A protein surface that mixes exposed aromatic rings, small side chains and acidic groups poses an awkward chemical problem: a binder has to cover the greasy parts without stranding polar groups away from water. The site considered here, on the FAD assembly factor SdhE from Alphaproteobacteria, is such a surface.

The target sequence is: MDDRRKKLKFRAWRRGFREIDLILGGFADRYLAELDETSLDAFEALLDAQDQEVYEWVTEQAPAPREYDTPVLASIRAFRFELTAKSD

The starting design, a 70-residue minibinder, is: GPSLEEVERRIDELMDLLDASPDERLRRIGRRIFRGIRALLRANRNQSEAMLRILWRNIEFYEEEVRAAQ

Modelled complex:
């Protein structure tokens, strides 16, 4: 995995907000190596946004602005459900 | 890897499977997520092979969850 992806994975896990760490970090662990450059740009944009806003977009408590409403965000929503489905 | 059309077809099949599931949470959440993905694919027909593979795996997970909830 290249340096860009290694740095994005590191950033995804160290946001200081436990639920976002699990969601974004877990998604990065699972899929980041496979994302193309356009999808990496979309993921990086989510890491640059405010954690509370991203959480609200992922949990669909607020609509994502158009620039964040990407297939990557949609896949993160699907991934978040995987995490909660395994939680007992 | 899967084509965009194959992903769309599999989403439609998953939606039917979710509709038949006794698990209300899977029906509600799964339908909302995959309706959203379907709309994005209809709006943008130029998706990378990599992104289509990831969406395919998202679909596979939900199918497994729906079958396990039977």

The binder's second helix lies against target residues including Ala74, Ala78 and Phe81, while its third reaches Tyr31, Glu34, Pro71 and Ser75. Every structure and outcome here comes from computation, with no laboratory measurement behind it. Each trial makes one or more substitutions in the best binder so far, called the reference, and is judged against it.

What does Ile33→Arg do in the second helix? The predicted effect is strongly negative. Ile33 rests against the target's Arg77 and Ala78, and with arginine the binder cannot be placed reliably. A likely reason is that a nonpolar contact gives way to a positive charge beside another positive charge.

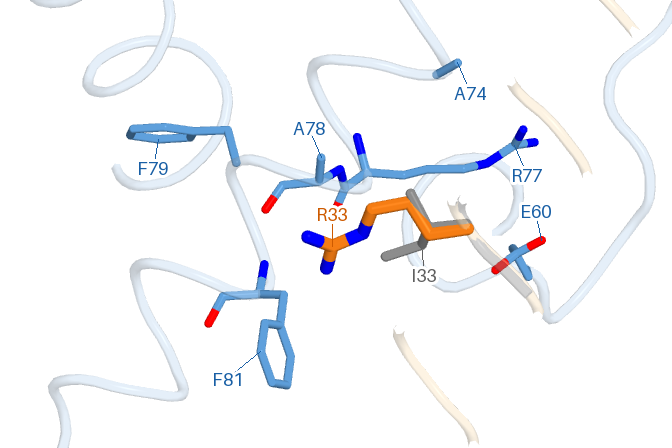
Ile33→Arg overlaid on the reference pose, with the old side chain gray, the new one orange, and target residues including Arg77 and Ala78 blue. Only one of the repeated predictions is pictured each time, with dashes for its possible hydrogen bonds; the text follows the consensus of the predictions, so the two can differ.

How does the third helix respond to Leu55→Ala? Its predicted effect is large and negative. Leu55 only grazes the target's Pro71 and Ser75, yet shortening it leaves no dependable binding pose. Such light contacts hardly explain the loss, though the leucine may fill space that supports the binder's helices.

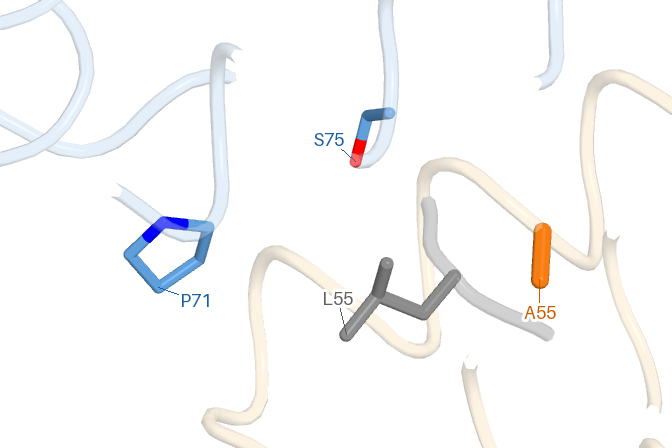
Leu55→Ala beside the target's Pro71 and Ser75.

What about Ile54→Asn, one position earlier? This is strongly negative in the prediction. Ile54 nestles against the target's Tyr31 and Leu35, whereas the asparagine variant has no clear position on the target. A polar amide probably makes a poor cover for these hydrophobic side chains.

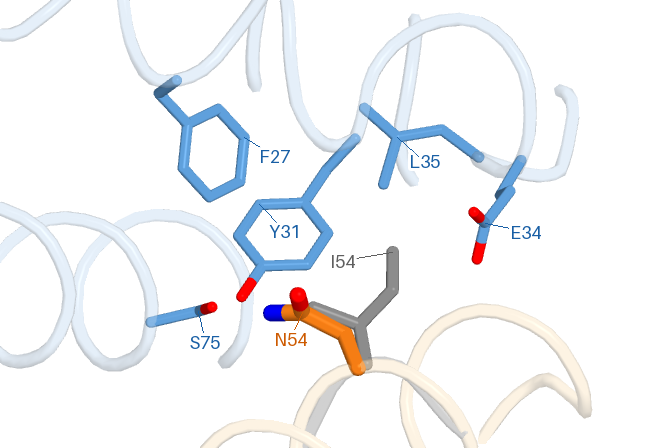
Ile54→Asn overlaid on the reference pose near the target's Tyr31 and Leu35.

And Ile54→Trp? The predicted effect is again sharply negative. The contacts with the target's Tyr31 and Leu35 give way to an uncertain pose. Tryptophan is hydrophobic but much bulkier, so the two trials together suggest that this spot selects for shape as well as greasiness.

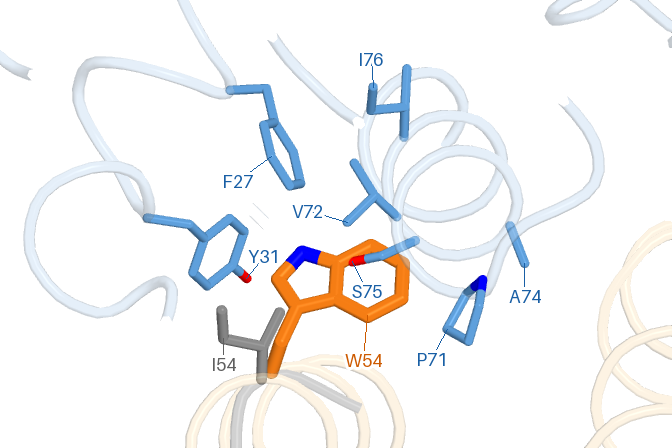
Ile54→Trp overlaid on the reference pose among target residues including Phe27, Tyr31 and Val72.

What follows from Tyr62→Leu? The predicted effect is strongly positive, and this variant becomes the reference. Tyrosine contacts the target's Ala78 and Phe81, while leucine keeps only Phe81. Elsewhere, the binder's Phe34 now meets target Ala78, and its Leu55 settles against target Ser75. Removing tyrosine, with its polar hydroxyl tip, may let the neighboring surfaces sit closer.

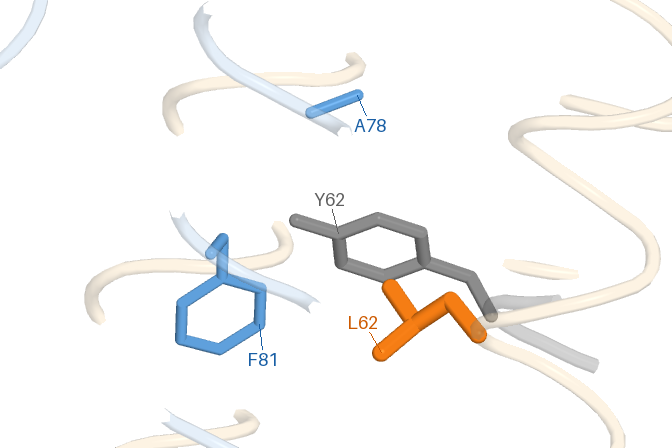
Tyr62→Leu with the target's Ala78 and Phe81.

How does Ile29→Val compare? The predicted effect is essentially neutral, so the reference keeps isoleucine. Both side chains lie against the target's Phe81, suggesting that isoleucine's extra carbon adds little here.

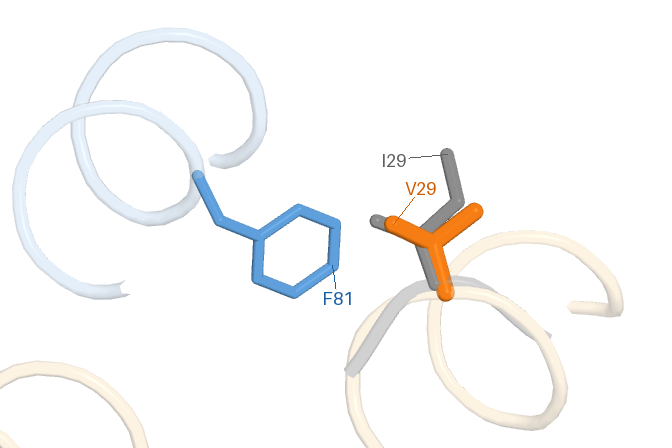
Ile29→Val next to the target's Phe81.

What happens with Arg25→Ser/Ser48→Asn/Met51→Tyr/Arg57→Phe? Together they have a strongly negative predicted effect. In the reference, Arg25 touches target Phe81 and hydrogen-bonds to the backbone of target Thr84, while Ser48 hydrogen-bonds to target Asp36. Met51 covers the target's Pro71 and Val72, and Arg57 lies on target Tyr31 while forming a salt bridge with target Glu34. The variant has no trustworthy pose. Phenylalanine cannot keep that salt bridge, but any of the four substitutions could be responsible.

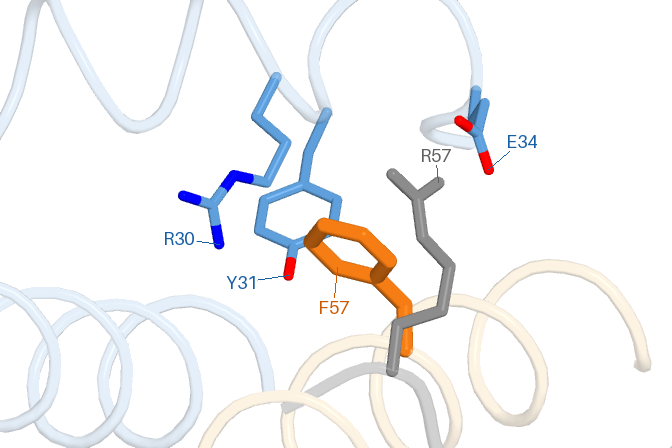
Arg57→Phe overlaid on the reference pose by the target's Arg30, Tyr31 and Glu34.

Where does Ile29→Val/Phe34→Leu/Leu40→Glu/Ala50→Val lead? To a large negative predicted effect, with no well-defined complex. Beforehand, Ile29 contacts target Phe81 and Phe34 contacts target Ala78. Leu40 skims the target's Asp69 and its neighbors, and Ala50 skims the target's Glu34 and Asp36. Valine at 29 is tolerated alone, so suspicion falls on the others. Glutamate near Asp69 could be repelled, though this trial does not isolate it.

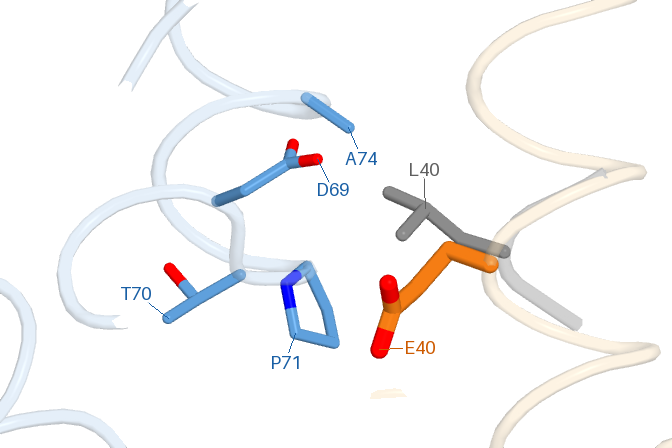
Leu40→Glu near the target's Asp69, Thr70, Pro71 and Ala74.

What comes of redistributing charge through Leu40→Arg/Arg53→Glu/Arg57→Tyr/Glu65→Lys? The prediction is heavily negative, and the binder's placement becomes uncertain. The reference offers the target's Glu34 a salt bridge from Arg57 and a light touch from Arg53, while the binder's Glu65 lies against target Lys86. The substitutions would remove that bridge, put like charges near both target residues and add a charge at the glancing Leu40 contact. Mismatched electrostatics is a plausible collective explanation.

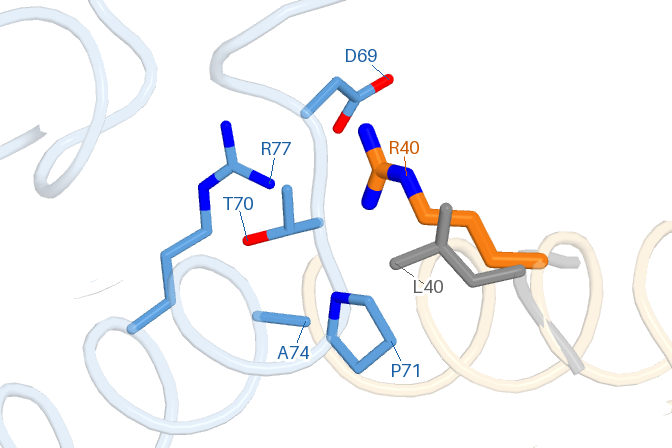
Leu40→Arg overlaid on the reference pose near target residues including Asp69, Ala74 and Arg77.

How does Asn58→Ile fare? It has a strongly negative predicted effect. Asn58 hydrogen-bonds to the target's Tyr31 and Ser75 and fits against Ser75 and Ala78, but the isoleucine variant finds no convincing pose. Its side chain cannot form hydrogen bonds, so it probably leaves target hydroxyls covered and without a partner.

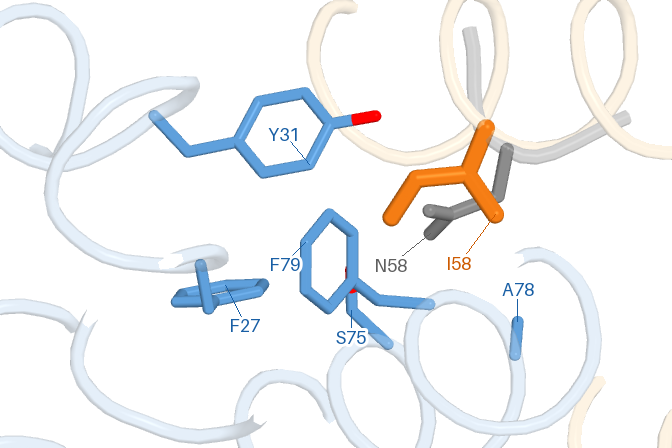
Asn58→Ile overlaid on the reference pose beside the target's Tyr31, Ser75 and Ala78.

What is the result of Gln47→Pro/Met51→Tyr/Arg57→Phe/Phe61→Tyr? The predicted effect is negative by a wide margin. In the reference, Gln47 brushes target Pro71 and Phe61 contacts the target's Arg30 and Glu82, while Met51 and Arg57 make the contacts described earlier. No reliable arrangement replaces these. Met51→Tyr and Arg57→Phe have now appeared together in two unfavorable sets, which casts doubt on them without proving either harmful.

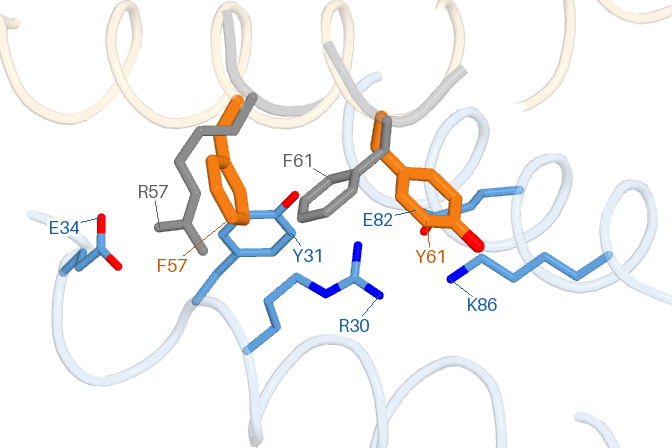
Phe61→Tyr and Arg57→Phe overlaid on the reference pose with the target's Arg30, Tyr31, Glu34 and Glu82.

What does Leu26→Ala/Leu40→Lys/Ser48→Tyr/Asn58→Thr bring? A strongly negative predicted effect, with the pose left unresolved. The set trims Leu26 where it meets target Phe81, puts a charge near target Asp69, and replaces the residues that hydrogen-bond to the target's Asp36, Tyr31 and Ser75. Threonine may be too short to stand in for asparagine, but its share of the loss is unknown.

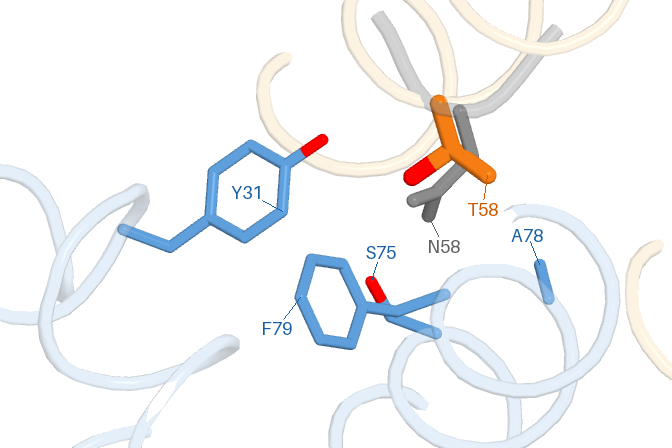
Asn58→Thr overlaid on the reference pose near the target's Tyr31, Ser75, Ala78 and Phe79.

What does Arg25→Val do by itself? The computed effect is strongly negative, and the binder has no secure placement. Arginine both leans on the target's Phe81 and hydrogen-bonds to the backbone of its Thr84. A short, branched valine probably lacks the reach for the first job, and its side chain cannot do the second.

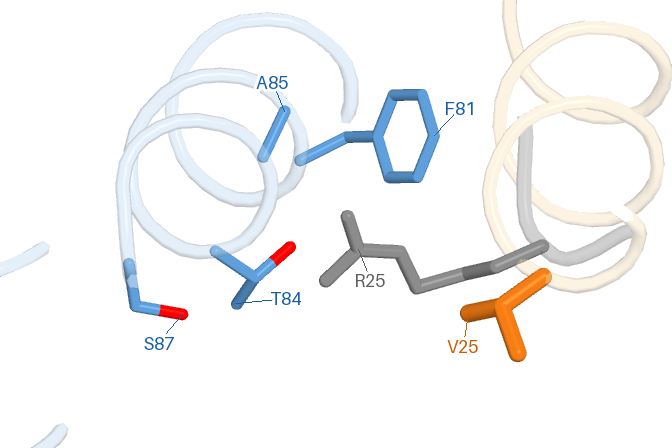
Arg25→Val overlaid on the reference pose by the target's Phe81 and Thr84.

And Arg25→Met? Here too the predicted effect is large and negative, with no reliable pose. Methionine is long and flexible and could plausibly reach target Phe81, but it cannot donate a hydrogen bond to target Thr84. This suggests that arginine's charged, hydrogen-bonding tip matters.

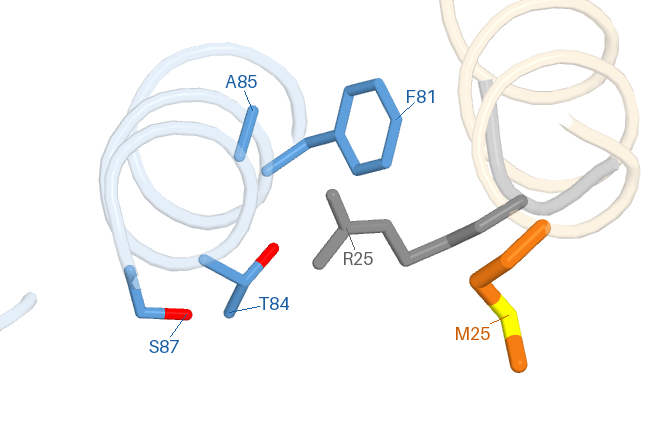
Arg25→Met overlaid on the reference pose by the target's Phe81, Thr84 and Ala85.

How does Leu55→Phe turn out? The predicted effect is positive, and the substitution joins Leu62 in the reference. Leucine sits against the target's Ser75, while phenylalanine covers Pro71 as well, although the binder's Ile54 loses its contact with target Leu35. Aromatic rings often pair well with proline, and the earlier alanine result also fits the idea that this space benefits from being filled.

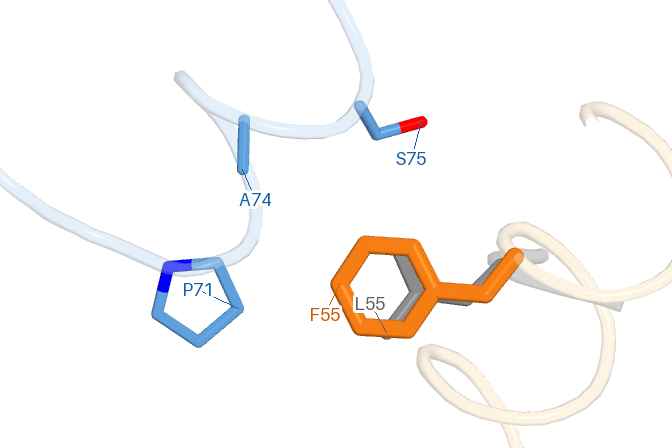
Leu55→Phe with the target's Pro71, Ala74 and Ser75.

What happens with Ala50→Gly/Asn58→Gln/Leu62→Phe/Glu65→Gln? The combination has a positive predicted effect, and all four substitutions are kept. Gln58 retains asparagine's contacts with the target's Ser75 and Ala78, including the hydrogen bond to Ser75, and adds hydrogen bonds to that serine's backbone and to target Glu82. Phe62 meets target Phe81, as leucine does. Position 50 stays marginal, and Gln65 only brushes the target's Phe81 and Ala85, where glutamate rests against Ala85 and Lys86.

Other contacts shift too. The binder's Phe61 gains the target's Phe81 and Ala85, and its Ile54 gains target Glu34. Meanwhile binder Ile33 loses target Phe81, binder Phe34 loses target Ala78, and binder Ser48 loses its hydrogen bond to target Asp36. The longer amide at 58 is an appealing explanation, but the credit belongs to the set.

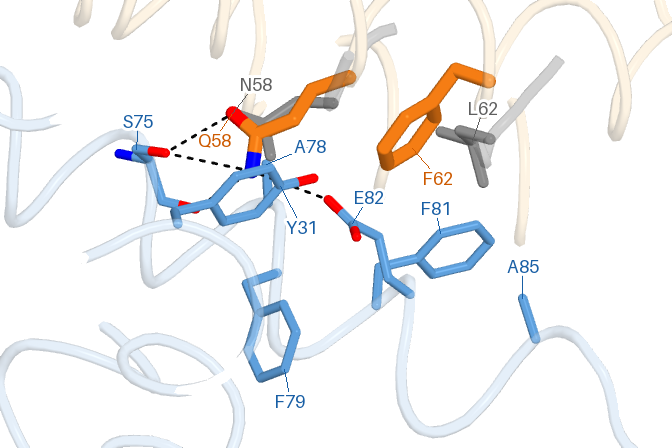
Asn58→Gln and Leu62→Phe among target residues including Ser75, Ala78, Phe81 and Glu82.

This variant is the best design overall, and its predicted effect relative to the start is strongly positive. It carries Ala50→Gly/Leu55→Phe/Asn58→Gln/Tyr62→Phe/Glu65→Gln.

Its sequence is: GPSLEEVERRIDELMDLLDASPDERLRRIGRRIFRGIRALLRANRNQSEGMLRIFWRQIEFFEEQVRAAQ

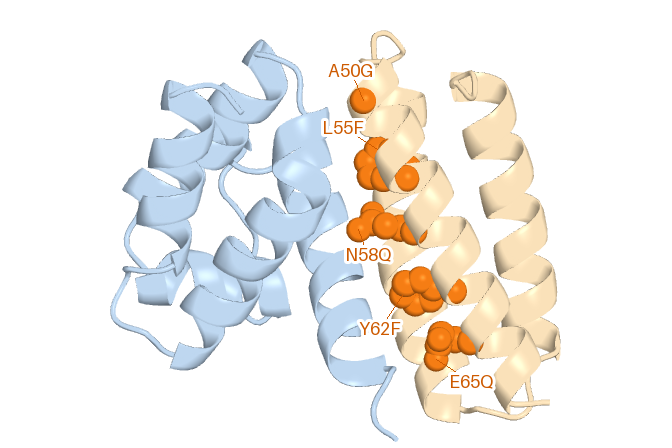
The whole final complex, with the target pale blue, the binder pale orange and the side chains that differ from the start as orange spheres.

Against this target, the predictions favor a binder that surrounds SdhE's Phe81 with nonpolar side chains: leucine at 26, isoleucine or valine at 29, phenylalanine at 61, and leucine or phenylalanine in place of tyrosine at 62. They also favor isoleucine at 33 against target Ala78, isoleucine at 54 against target Tyr31, and methionine at 51 with phenylalanine at 55 over target Pro71. Among polar residues, they favor arginine at 25 and an amide at 58 to partner target Ser75. Arginines at 53 and 57 pair with target Glu34, though neither is tested alone. The predictions argue against arginine at 33, a polar or oversized residue at 54, a very small one at 55, and nonpolar replacements at 25 or 58.